# A nanobody against a strand face of an AbrB family protein

A tyrosine on a β-strand near the target's N-terminus lay at the centre of this site, touched by all three CDRs of the starting nanobody. The target was a looped-hinge helix DNA binding domain-containing protein of the AbrB family, from Paenisporosarcina. All structures and binding changes described here were predicted by a computational model, and none was observed experimentally.

Target sequence: MSIEIYTCKDFPATGLLRIPKKFQILLGLQTGRKVDIAYEEKMIFIRKENPKSSHNKRLMSDNGYIKIPKEIIDIANITSEDEYCLYVDEPNKQMVVKI

Starting nanobody: QVQLQESGGGLVQAGGSLTLSCAVSGLKRRLHAMGWFRQAPGKEREFVAAINIIFDRTYYTDSVKGRFTISRDNAKNTVFLQMNSLKPEDTAVYYCAAVSGPRIIVIGAEDSYNYWGQGTQVTVSS

Structure prediction before any mutation:
Amino acid sequence: MSIEIYTCKDFPATGLLRIPKKFQILLGLQTGRKVDIAYEEKMIFIRKENPKSSHNKRLMSDNGYIKIPKEIIDIANITSEDEYCLYVDEPNKQMVVKI
Amino acid sequence: QVQLQESGGGLVQAGGSLTLSCAVSGLKRRLHAMGWFRQAPGKEREFVAAINIIFDRTYYTDSVKGRFTISRDNAKNTVFLQMNSLKPEDTAVYYCAAVSGPRIIVIGAEDSYNYWGQGTQVTVSS
């Protein structure tokens, strides 16, 4: 299935990304629970937590925010001057973020 | 400020080929997508093709699939539309469009594109 809809925004100085409620539902994510965050090939992947994985894990706040791990920000050289774009990869149950 | 410059339009016989190009200048932000729309006389402007520059994906309206190819020059903010096996119903003014800045992008929707060229005429004779 082709990517026809995506969102682009300025990267927040706080490093806090909001996961839209619609994407939370599509991905089976719950506020107050952790998500897995992986960085690969200049993309950030956000998935429902797998407790057995070694990926970074971050709590999703009641308002749907997650903190991008500092190690990913450092490796990717992300600043508040960057933009990010995201879409939902529904077949793989993940949100894909590209800087 | 931001300007889109189309070129490559013209008159061609049915079955022939044309390459359209569109160069973006003056853009200070990252380019998110570029696309081609067309408007035939007496018709509404319709989506033809687009490239999602961020995720490197291409999109085509059904009537041009297999005949048209959109591509870009990685070194420049330039896209191309290769049009093969042209038909008289492809006759239209072709507009280049681009997306930059914070927004929700729906690739085939005119309202997603915030920069537009002036258009170039393509005429396909029988």

Residues are numbered sequentially along each chain, without an antibody numbering scheme. The tyrosine was target Tyr6. In CDR3, binder Ile107, Ile105 and Arg103 made backbone hydrogen bonds with target Glu4, Tyr6 and Cys8, respectively, like an added β-strand. CDR2 lay against target Ile3 and the surface around Cys85 and Lys98, while CDR1 reached target Asp10 and Glu83.

A script chose the mutations, all in the binder. Each mutant was made from the running best, initially the starting nanobody, and compared with it.

## P102K

The P102K mutant was predicted to bind far more weakly. Binder Pro102 had only grazed target Cys8, Lys9 and Asp10, yet with lysine there the complex could not be modelled reliably. Proline restricts the backbone, so it may have shaped CDR3 just ahead of the paired strand.

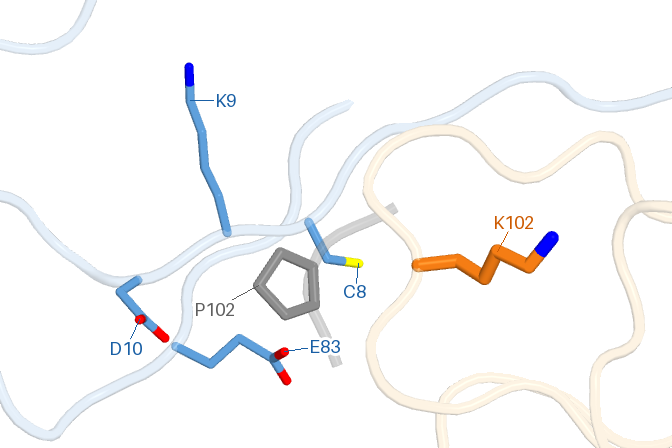
P102K near target Cys8, Lys9 and Asp10, with the old side chain in gray, the new one in orange and target residues in blue. The close-ups each come from a single predicted structure, whose polar contacts are dashed; the description keeps to bonds found in a majority of the models.

## I107R

With I107R, predicted affinity was much lower, and no dependable binding mode emerged. Besides pairing with the backbone of target Glu4, binder Ile107 had packed against Glu4 and Tyr6. Arginine might seem a natural partner for glutamate, but a β-branched hydrophobe probably suited both the strand and the neighbouring ring better.

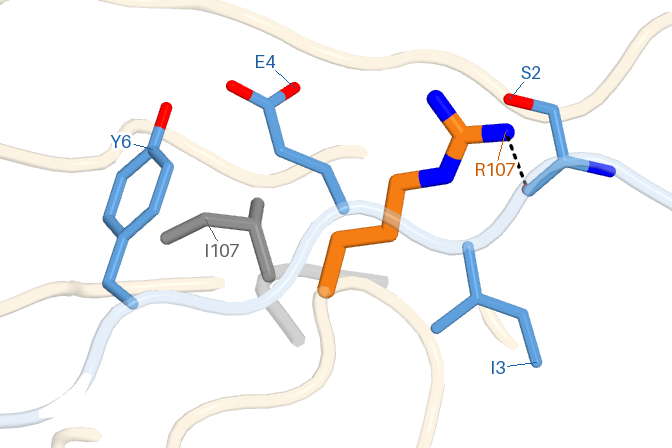
I107R beside target Ile3, Glu4 and Tyr6.

## I54V+F55L+I107V

The I54V+F55L+I107V mutant was predicted to bind much more weakly. Binder Ile54 and Phe55 had together covered target Tyr6, Cys85 and Lys98, with Phe55 extending to Ile3, Leu86 and Tyr87. All three replacements were smaller hydrophobes, and the mutant's placement was uncertain. Lost packing was a plausible cause, though it could not be assigned to one position.

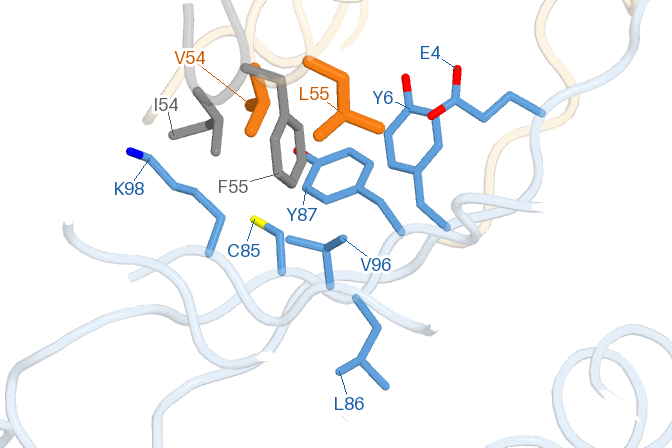
I54V and F55L among target Tyr6, Cys85, Tyr87 and Lys98.

## H32F+R103F+V106T

Predicted affinity was far lower for H32F+R103F+V106T, which lacked a convincing docked structure. Binder His32 in CDR1 had hydrogen-bonded to target Tyr6 and Glu83 and rested on Cys8. Binder Arg103 had paired with Cys8, and Val106 had packed on target Ile5. Phenylalanine lacks histidine's polar ring atoms, and threonine brings a hydroxyl to a nonpolar contact; any of the three changes might have mattered.

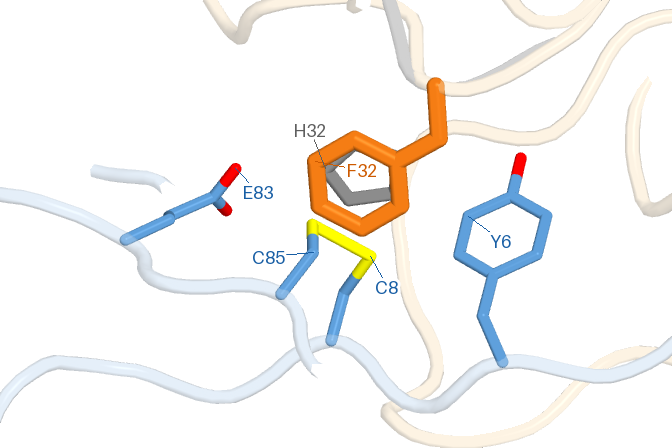
H32F, laid onto the earlier design's pose, near target Tyr6, Cys8 and Glu83.

## G101N

G101N gave much lower predicted affinity and no trustworthy complex. Binder Gly101 had merely brushed target Cys8, so lost contacts explained little. This part of CDR3 may have needed glycine's backbone freedom, or had no room for a side chain.

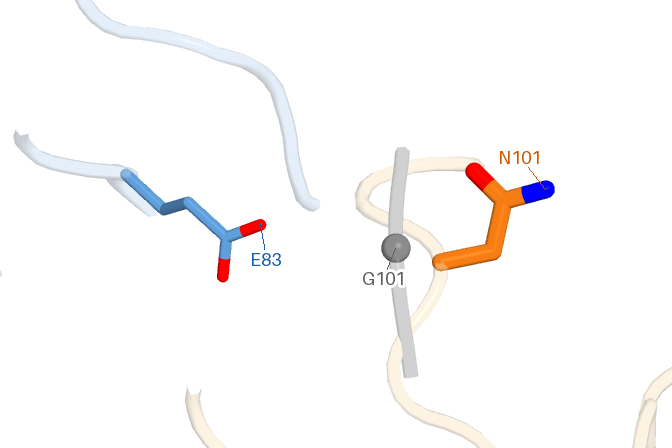
G101N, laid onto the earlier design's pose, with target Glu83.

## I54W

The I54W mutant was predicted to bind more tightly and became the running best. Binder Ile54 had packed on target Tyr6, Cys85 and Lys98. Tryptophan gave up Tyr6, kept the other two and reached Glu83, Tyr84 and Ile99, while its backbone still hydrogen-bonded to Lys98. The broad indole apparently covered surface that isoleucine could not reach.

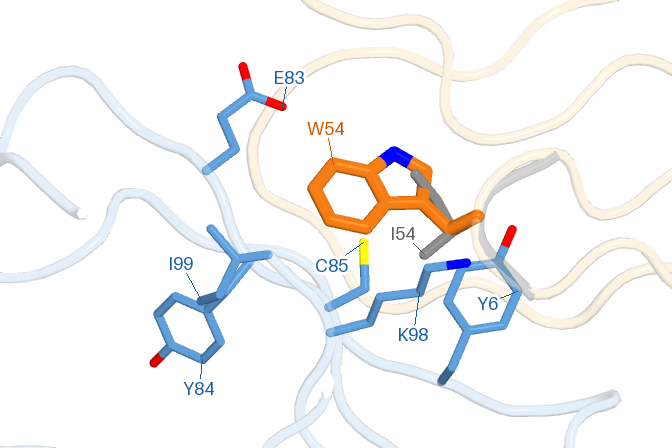
I54W against target Glu83, Tyr84, Cys85, Lys98 and Ile99.

## F55W+I104T+E110P

For F55W+I104T+E110P, predicted affinity was far higher, and all three mutations were carried forward. In the running best, binder Phe55 had touched target Ile3, Tyr6, Cys85, Tyr87 and Lys98; tryptophan kept these and added Leu86. Binder Ile104 had only skimmed target Tyr6 and Thr7, whereas threonine hydrogen-bonded to Thr7. Position 110 in CDR3 had no persistent contact before or after.

Elsewhere, hydrogen bonds formed from the backbone of binder Arg30 to target Glu83 and from binder Tyr59 to the backbone of target Ile3, while binder His32 lost its bond to Glu83. Fuller packing and the new polar contacts could both have helped, but this mutant alone could not separate them.

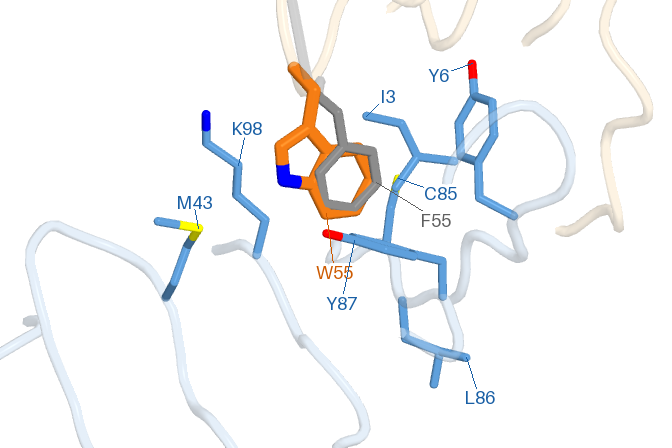
F55W among target Ile3, Tyr6, Cys85, Leu86, Tyr87 and Lys98.

## D111E

D111E left predicted affinity essentially unchanged and was not kept. Neither acid at this CDR3 position made lasting contact with the target, and the charge stayed the same.

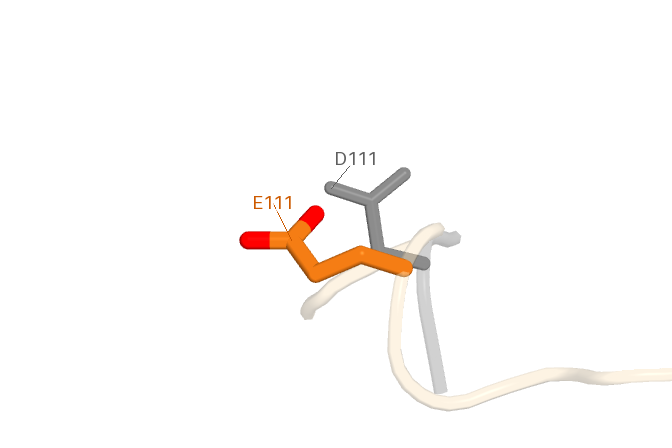
D111E, with no target residue close enough to be drawn.

## N52R+I105T+V106I

The N52R+I105T+V106I mutant was predicted to bind far more weakly and could not be placed with confidence. Binder Asn52 had hydrogen-bonded to the backbone of target Ile3 and packed on Tyr6. Binder Ile105 had lain against Tyr6 and Cys8, and Val106 against target Ile5. A long arginine and a polar threonine may both have fitted poorly around the tyrosine, though neither was tested alone.

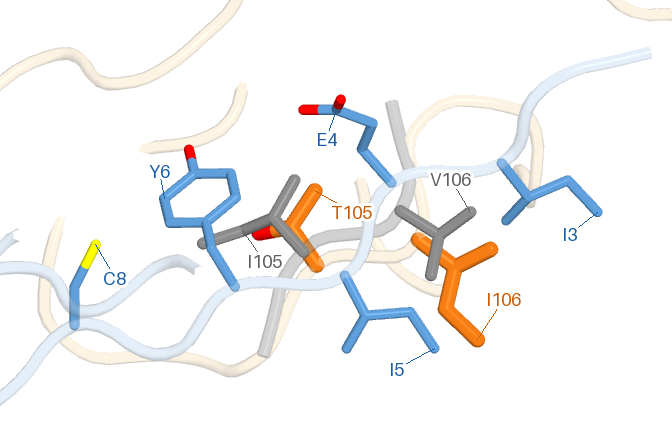
I105T and V106I along target Ile5, Tyr6 and Cys8.

## V99T+A109S+D111E

With V99T+A109S+D111E, predicted affinity was higher, making this the running best. None of these CDR3 positions touched the target consistently before or after, so contacts did not explain the gain. Since D111E alone had been neutral, the new hydroxyls, or the combination, may have influenced the loop's conformation.

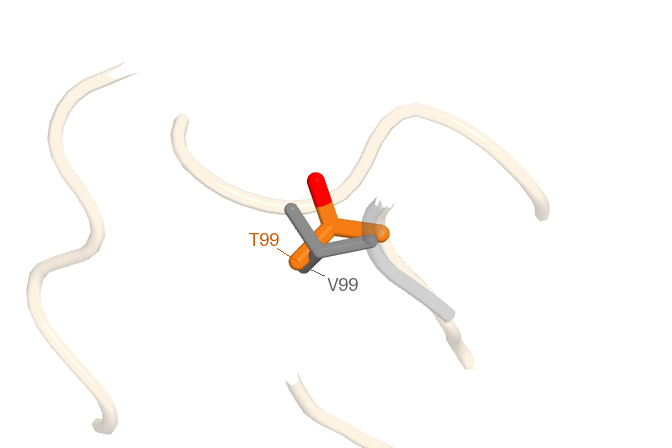
V99T, with no target residue near enough to be shown.

## H32S+Y59N+I107R

H32S+Y59N+I107R was predicted to bind much more weakly, with no reliable arrangement of the two chains. It removed the ring of binder His32 from target Cys8, and that of binder Tyr59 from target Ile3 and Glu4. It also included I107R, which had been very unfavorable alone and might have accounted for the result.

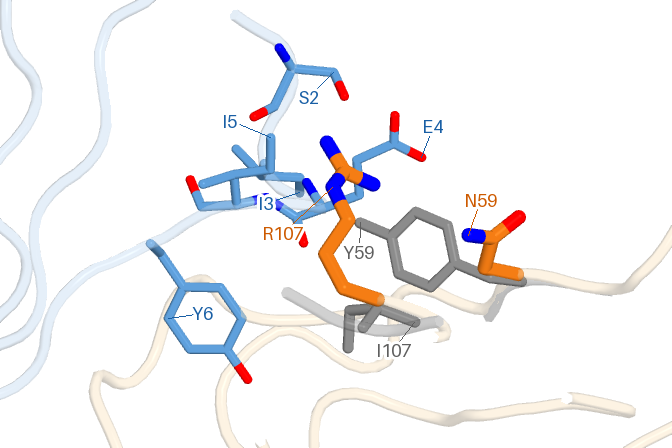
I107R and Y59N, laid onto the earlier design's pose, near target Ile3, Glu4 and Tyr6.

## R29F+W54L+P102K

Predicted affinity was much lower with R29F+W54L+P102K, and the binding mode was unresolved. Binder Arg29 had formed salt bridges with target Asp10 and Glu83, which phenylalanine cannot make, and leucine offered less surface than Trp54 to the patch around target Cys85. P102K had already caused a large predicted loss, so the cost of the other two stayed unknown.

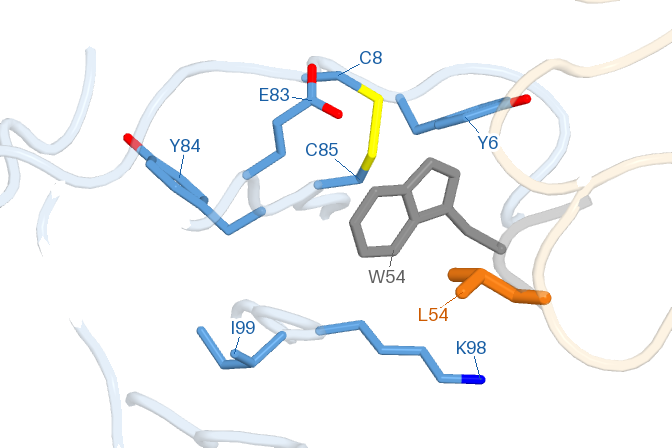
W54L, laid onto the earlier design's pose, near target Glu83, Tyr84, Cys85 and Lys98.

## R30K+I53F+T104I

The R30K+I53F+T104I mutant was predicted to bind more weakly. Binder Arg30 by now only grazed target Glu83, and Lys30 made a backbone hydrogen bond to it. Binder Phe53 in CDR2 lost isoleucine's faint contact with target Tyr6, and Ile104 gave up the hydrogen bond to target Thr7. That lost bond was a reasonable explanation, though the other mutations may have contributed.

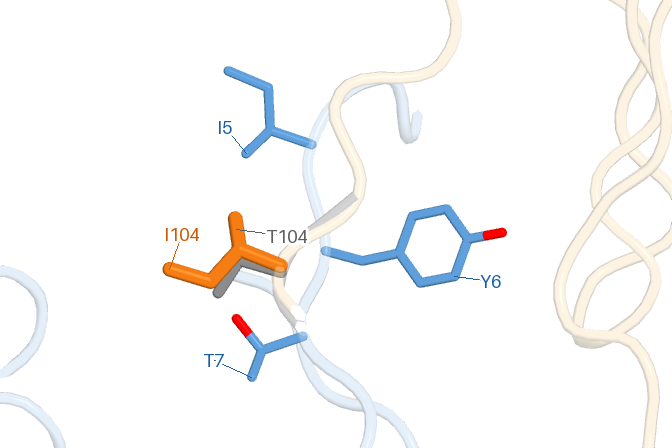
T104I beside target Ile5, Tyr6 and Thr7.

## R30S+W55F+I107R

For R30S+W55F+I107R, predicted affinity was far lower, and no credible complex was found. Binder Arg30 had little contact to lose, but W55F shrank the ring lying between target Ile3 and Lys98. I107R again replaced the isoleucine beside target Tyr6, obscuring the other effects.

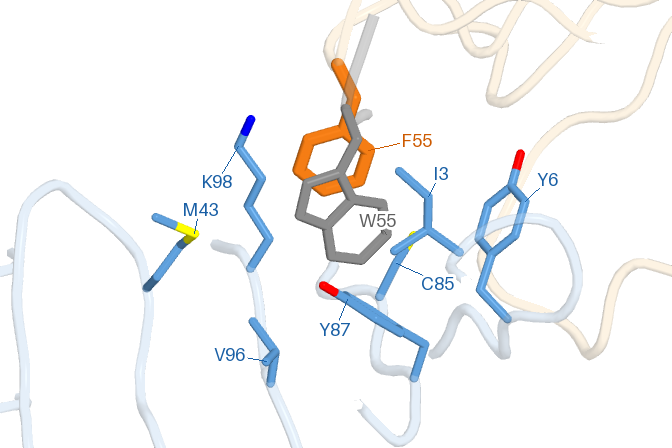
W55F, laid onto the earlier design's pose, among target Ile3, Tyr6, Tyr87 and Lys98.

## W55F

W55F alone was predicted to bind far more weakly. Phenylalanine touched the same target residues as tryptophan: Ile3, Tyr6, Cys85, Leu86, Tyr87 and Lys98. The difference therefore probably lay in how fully the larger ring covered them. This suggested that Trp55 had supplied a substantial part of the earlier gain from F55W+I104T+E110P.

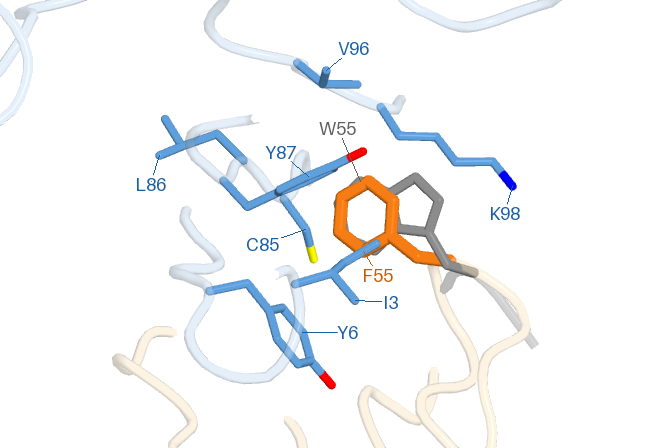
W55F against target Ile3, Tyr6, Cys85, Leu86, Tyr87 and Lys98.

## Y59T+R103K+T104I

Y59T+R103K+T104I had much lower predicted affinity, and its position on the target was uncertain. Threonine was probably too short to replace binder Tyr59 against target Ile3 and Glu4, and isoleucine lacked the hydroxyl for target Thr7. Binder Arg103 had bonded to target Cys8 through its backbone, which lysine could in principle also do. The individual costs could not be separated.

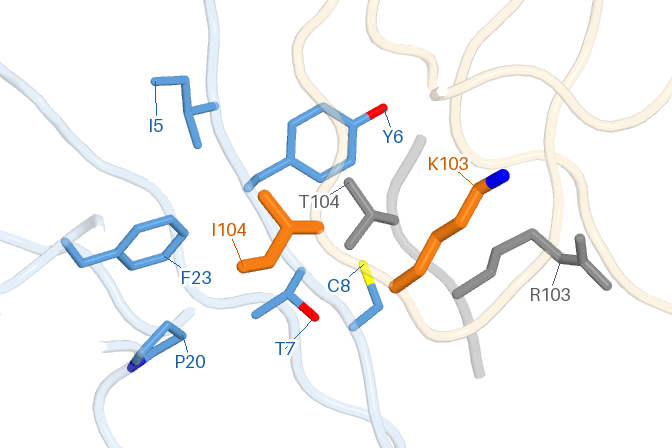
T104I and R103K near target Tyr6, Thr7 and Cys8.

## W54I+W55F+T104I

The W54I+W55F+T104I mutant was predicted to bind far more weakly and yielded no dependable structure. It restored three starting residues, removing both indoles from the surface around target Cys85 and Lys98 and the hydroxyl beside target Thr7. The remaining CDR3 mutations evidently could not compensate.

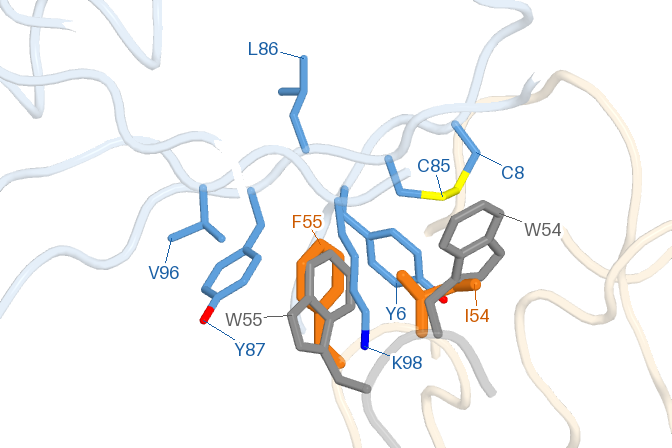
W54I and W55F near target Tyr6, Cys85, Tyr87 and Lys98.

## What the predictions favor

The best design overall carried I54W+F55W+V99T+I104T+A109S+E110P+D111E. It was predicted to bind far more tightly than the starting nanobody, and its interface was modelled with confidence.

Final nanobody: QVQLQESGGGLVQAGGSLTLSCAVSGLKRRLHAMGWFRQAPGKEREFVAAINIWWDRTYYTDSVKGRFTISRDNAKNTVFLQMNSLKPEDTAVYYCAATSGPRTIVIGSPESYNYWGQGTQVTVSS

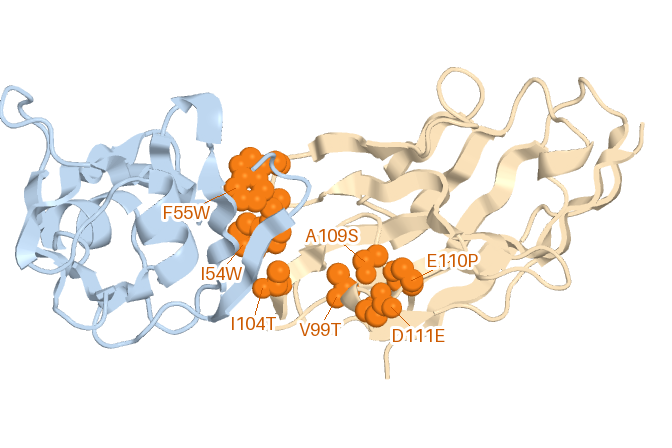
The whole final complex, with the target in pale blue, the binder in pale orange and side chains that differ from the start as orange spheres.

The predictions favor a binder that pairs its backbone with target Glu4, Tyr6 and Cys8 and covers the adjoining surface with large aromatics. The clearest preferences are tryptophan at binder 54, over target Glu83 to Cys85, Lys98 and Ile99, and tryptophan at binder 55, spanning target Ile3, Tyr6, Tyr87 and Lys98.

Along the paired strand, the favored pattern is β-branched hydrophobes at binder 105 to 107, with threonine at 104 for target Thr7. Around it, the best design retains Arg29 for target Asp10 and Glu83, His32 against Cys8, and Asn52 and Tyr59 for the backbone of Ile3. Apart from position 107, these were changed only in combinations, so their individual importance is less certain.

The predictions argue against smaller side chains at binder 54 and 55, arginine at 107, and asparagine or lysine in place of Gly101 and Pro102, respectively, which appear to matter despite their slight contact with the target.